Scientist: An exposed methionine stands out at this site on our target, an HPr family phosphocarrier protein from Eubacteriales.

The target sequence is: MLEFKVLLNMIEDAKKFVSIASKYNMDIIARNPKSIYEVDASSIMGMFSLDLSDPIIITTNNDELGRKFKTEVKKYIVH

The starting 75-residue minibinder is: SSSDEEEERIVAALRRIAERAYKEGESPESVEKAIEEQVDVILESNLSPRAERRLLRIISFLARLLERLLRRERA

Colleague: All structures and binding outcomes here are computed predictions, not measurements. Each mutant is made from, and compared with, the best binder so far, the parent.

Scientist: Binder Ala63, in helix 3, rests against target Phe48 and Ser49. What does A63W mean for engagement?

Colleague: Probably far weaker engagement. No reliable binding arrangement emerges, perhaps because tryptophan cannot fit where alanine does.

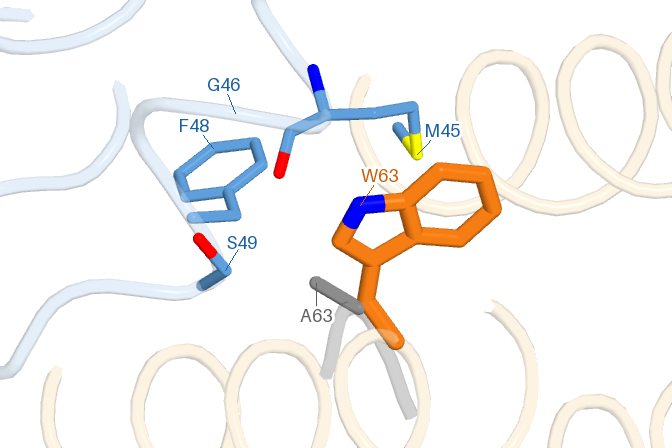
A63W beside target Met45, Phe48 and Ser49, with the old side chain gray, the new one orange and target residues blue. Throughout, dashed lines are the polar contacts of just the one model drawn; only those that persist from model to model count as bonds in the text.

Scientist: Binder Ile42, in helix 2, touches target Ile11, and binder Leu66, in helix 3, touches target Met45. Explain what I42F with L66F does.

Colleague: The pair impairs predicted binding. Both rings keep the same partners, so at least one may fit less well than the smaller side chain it replaces.

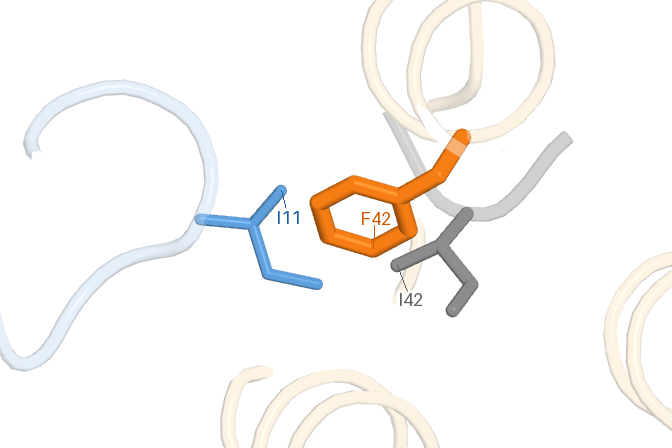
I42F beside target Ile11.

Scientist: In helix 3, Ser60 hydrogen-bonds to the backbone of target Phe48, and Arg64 meets target Ser49. Would skipping S60Q with R64P mean missing a better binder?

Colleague: No, predicted binding declines. Binder Gln60 loses that bond, and Pro64, though still against target Ser49, may strain the helix. Either could be responsible.

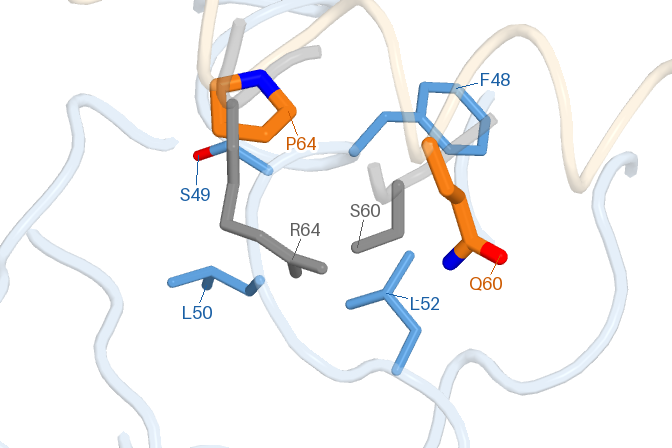
S60Q and R64P with target Phe48, Ser49, Leu50 and Leu52.

Scientist: What does R64H alone, at that contact with target Ser49, do to the complex's strength?

Colleague: Nothing notable is predicted, so the parent stays. Histidine only grazes the serine, while binder Glu67 now reaches it, possibly compensating.

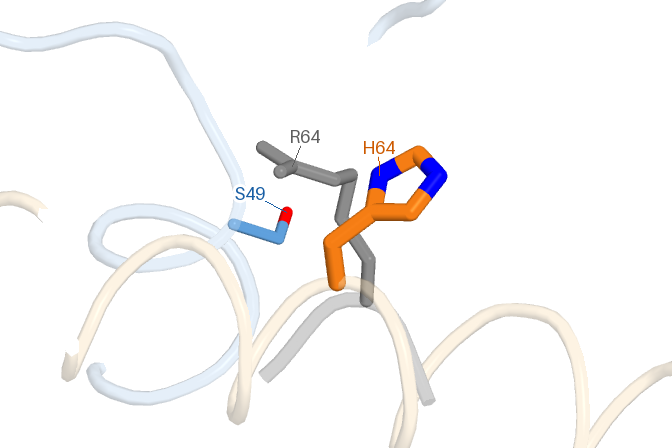
R64H beside target Ser49.

Scientist: Binder Glu32, in helix 2, lies against target Met45. Should E32D bind worse than the parent?

Colleague: No, it is predicted to bind better and becomes the parent. Aspartate hydrogen-bonds to target Ser43 and the backbone of target Ile44 and Met45. The shorter side chain seems to place its carboxylate well for capping the start of that target helix.

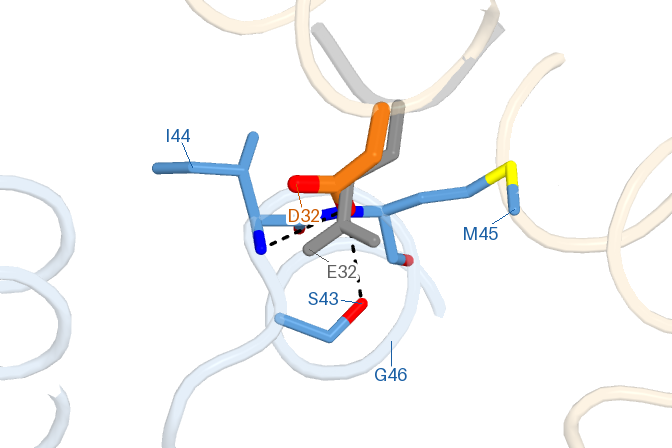
E32D with target Ser43, Ile44 and Met45, the old binder laid onto the new pose.

Scientist: Binder Arg64 still touches target Ser49. How does R64H compare in affinity with this parent?

Colleague: Its predicted affinity falls short. Histidine again only brushes the serine, this time with no compensating contact, which may explain the difference.

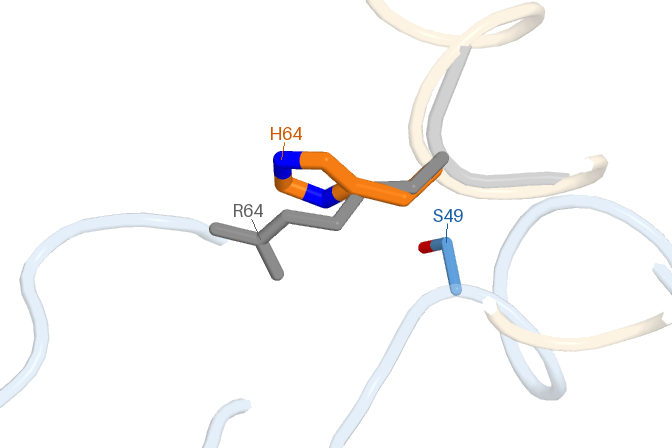
R64H beside target Ser49.

Scientist: In helix 2, Glu36 contacts target Lys15 and Ile44; in helix 3, Leu56 contacts target Ile11 and Phe48. Predict engagement for E36L with L56M.

Colleague: Probably far stronger, and both carry forward. Binder Leu36 keeps only target Lys15, while binder Met56 reaches target Asn9 and Leu52 besides the old partners. Flexible methionine may fill that patch better, though neither mutation is tested alone.

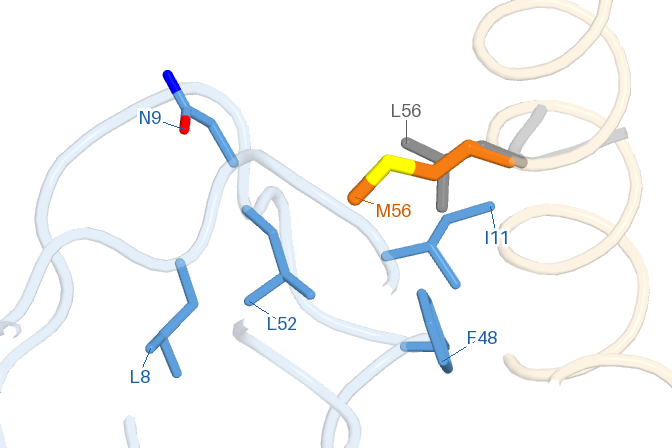
L56M with target Asn9, Ile11, Phe48 and Leu52.

Scientist: In helix 3, Ile59 leans on target Phe48, and Glu67 touches target Met45 and Gly46, hydrogen-bonding to the glycine's backbone. What does I59V with E67Q do?

Colleague: It greatly impairs predicted binding. Valine hardly reaches the ring, glutamine loses the hydrogen bond, and binder Met56 loses its added contacts. The packing seems to loosen broadly.

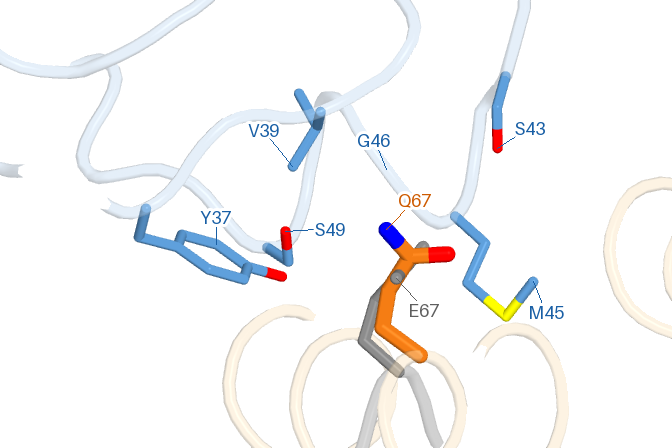
E67Q with target Met45, Gly46 and Ser49.

Scientist: Binder Asp32 bonds to target Ser43 and the Met45 backbone, and binder Leu36 touches target Lys15. Would skipping D32E with L36D forfeit a better binder?

Colleague: No, predicted binding is about the same, so neither is kept. Glutamate manages the capping bonds here, and binder Asp36 forms a salt bridge with target Lys15. Lost packing at binder Val31 and Ile35 may offset that.

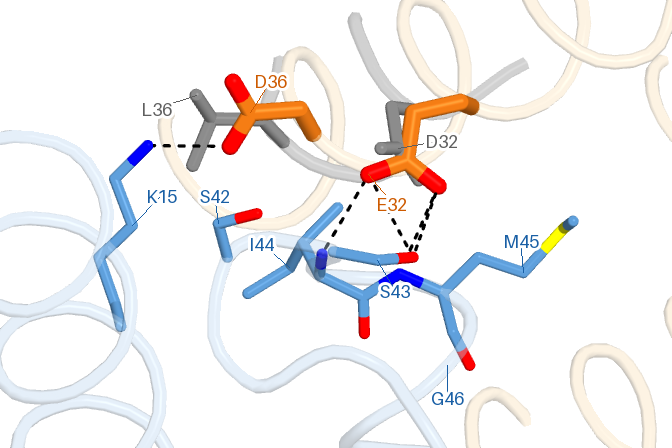
D32E and L36D with target Lys15, Ser43, Ile44 and Met45.

Scientist: Binder Leu66 now only skims target Met45. What does L66W do to the complex?

Colleague: It is predicted to weaken it greatly. Tryptophan settles against target Met45, but binder Glu67 loses that contact, and binder Met56 loses target Asn9 and Leu52. The bulky ring probably shifts helix 3.

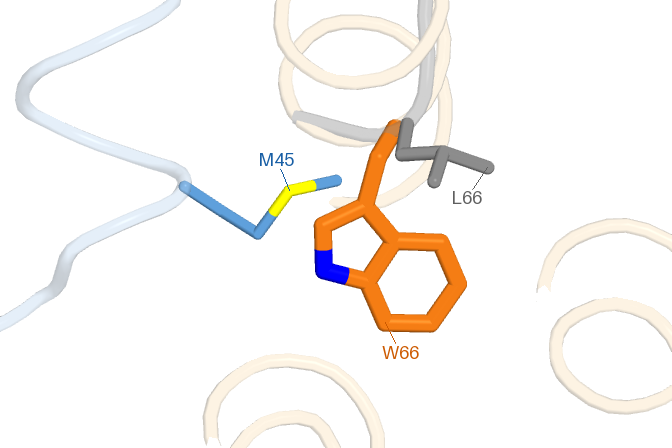
L66W beside target Met45.

Scientist: Binder Asp32 caps the target helix, while Glu52, in binder helix 3, grazes target Ile11. Should D32E with E52K bind worse than the parent?

Colleague: Yes, far worse, by prediction. Glutamate touches target Met45 without the capping bonds, and lysine finds no steady partner. Since glutamate makes those bonds in another mutant, its length alone cannot explain this.

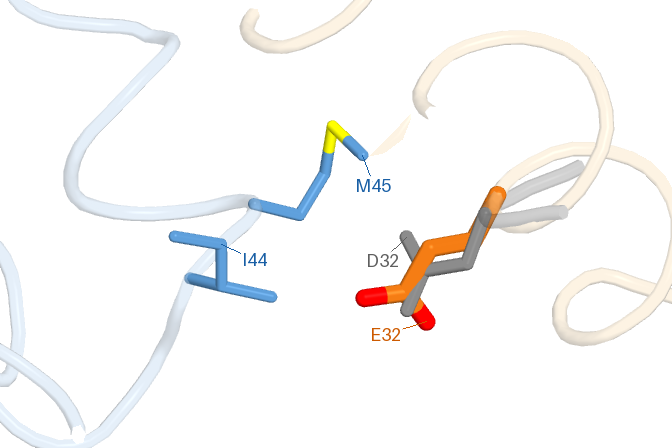
D32E with target Ile44 and Met45, the old binder laid onto the new pose.

Scientist: Binder Ser60 bonds to the target's Phe48 backbone, and binder Ala63 nestles among target Met45, Phe48 and Ser49. How does S60L with A63H compare?

Colleague: Its predicted affinity falls far short, and the complex cannot be modelled reliably. Leucine's side chain cannot hydrogen-bond, and histidine probably crowds a tight space.

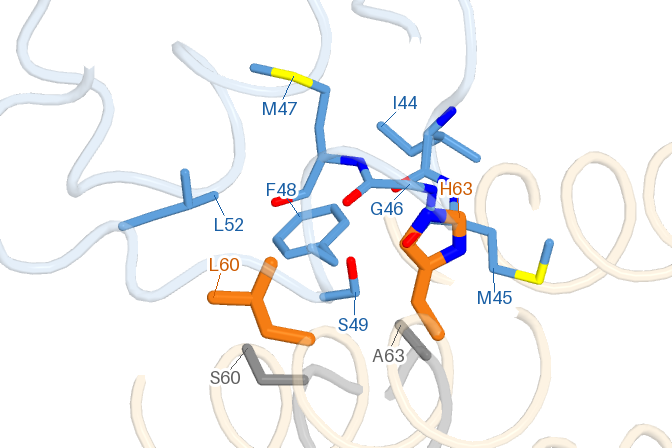
S60L and A63H with target Met45, Phe48 and Ser49, the mutant laid onto the parent's pose.

Scientist: Binder Ile35, in helix 2, covers target Ile44 and Met45, and binder Ala63 sits as before. Predict engagement for I35F with A63G.

Colleague: Probably far weaker. Phenylalanine loses target Ile44, and glycine loses target Phe48, keeping only glancing contacts. The ring may fit poorly, or glycine may leave a gap and soften the helix.

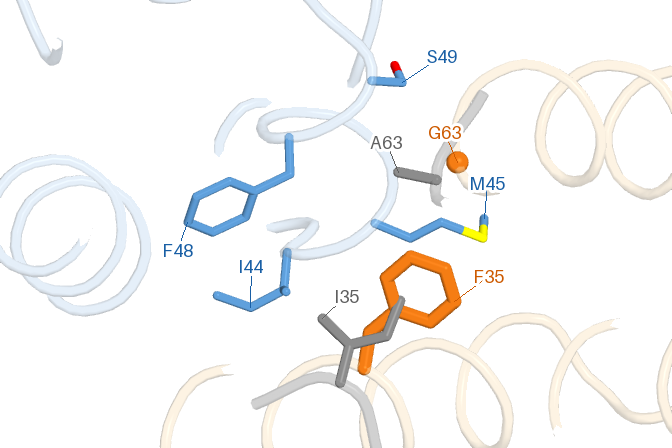
I35F and A63G with target Ile44, Met45, Phe48 and Ser49.

Scientist: Binder Leu36 touches target Lys15, and binder Glu67 meets target Met45 and bonds to the Gly46 backbone. Explain what L36D with E67M does.

Colleague: It enhances predicted binding and becomes the parent. Aspartate pairs with target Lys15 and touches target Ile44; methionine gives up the hydrogen bond but spreads across target Met45, Gly46 and Ser49. Charge pairing and packing may both contribute.

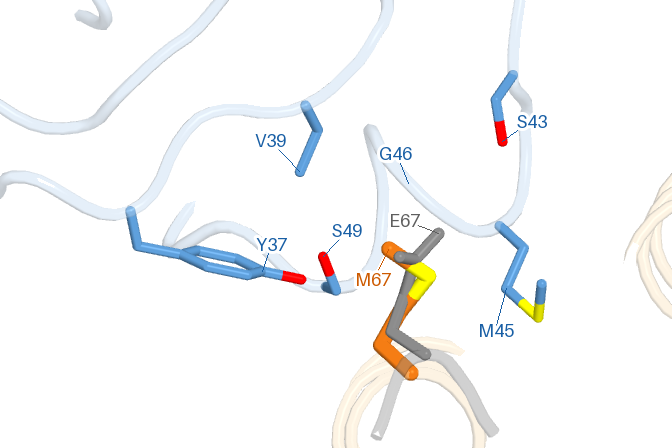
E67M with target Met45, Gly46 and Ser49.

Scientist: Binder Arg74, in a loop, has no lasting target contact. Would skipping R74A mean missing an improvement?

Colleague: No, predicted binding is about the same, and the parent stays. Alanine has no steady partner either, suggesting this position lies outside the interface.

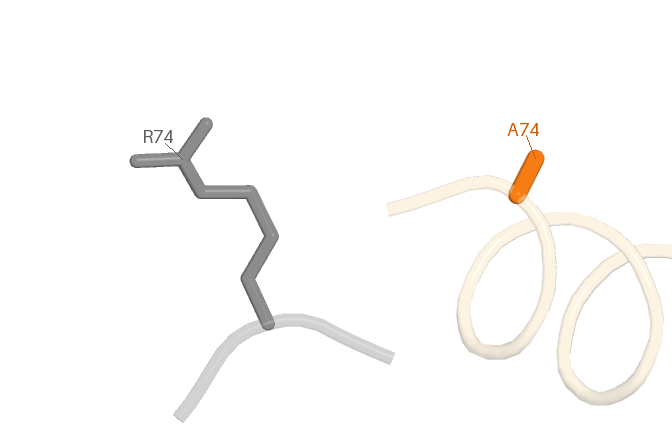
R74A, the old binder laid onto the new pose, with no target residue near enough to draw.

Scientist: Binder Met56 now touches target Asn9, Met10, Ile11, Phe48 and Leu52, and Leu70, in binder helix 3, touches target Met45. What does M56G with L70H do to the complex?

Colleague: Nothing notable is predicted, and neither is kept. Glycine merely brushes target Ile11, and histidine makes no lasting contact. The contacts do not explain why losing so much costs so little.

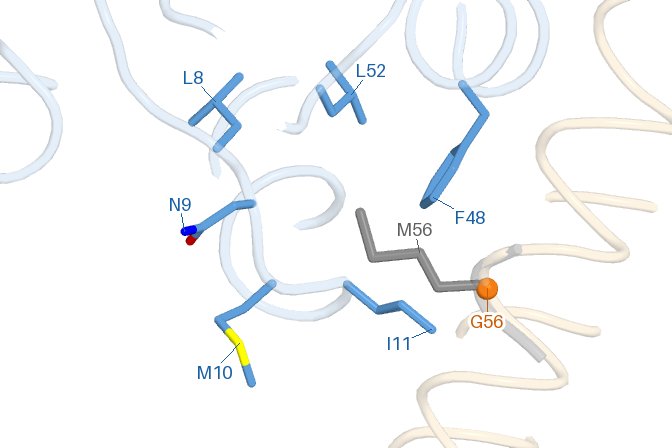
M56G with target Asn9, Met10, Ile11, Phe48 and Leu52.

Scientist: Binder Val31, in helix 2, also touches target Met45. Should V31A bind worse?

Colleague: No, about the same is expected, so the parent stays. Alanine still reaches that methionine, apparently enough even though binder Leu70 loses touch with it.

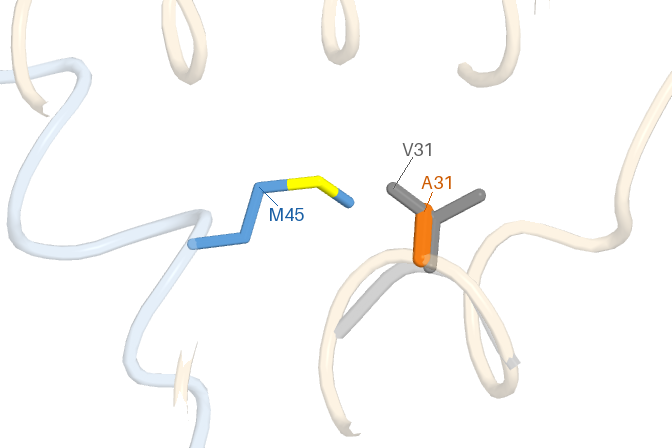
V31A beside target Met45.

Scientist: Which design is best overall?

Colleague: The one carrying E32D, E36D, L56M and E67M, predicted to bind far better than the start: SSSDEEEERIVAALRRIAERAYKEGESPESVDKAIDEQVDVILESNLSPRAERRLMRIISFLARLLMRLLRRERA

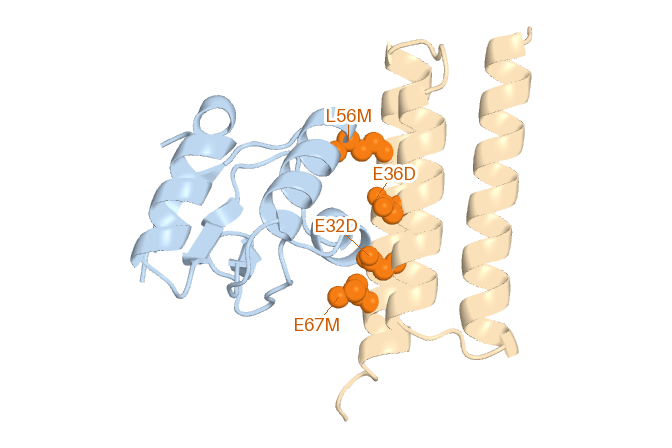
The final complex, target pale blue and binder pale orange, with side chains that differ from the start as orange spheres.

Scientist: So what does this target want from a binder?

Colleague: On binder helix 2, the predictions favor Asp32 to cap the target helix beside Ser43, and Asp36 and Asp40 to pair with target Lys15. They favor non-aromatic hydrophobic packing nearby: binder Ile35, Leu66 and Met67 around target Met45, binder Ile59 on target Phe48, and binder Ile42 and Leu43 on target Ile11. They also favor keeping binder Ser60 for its bond to the target backbone, and a small alanine at 63. Binder Met56 packs widely but may be dispensable, and positions 31, 70 and 74 tolerate the changes tried.

They disfavor aromatic rings at binder positions 35, 42, 63 and 66, glycine at 63, and proline or histidine at 64. Many of those come from paired mutations, so the firmest warnings are against tryptophan at 63 or 66.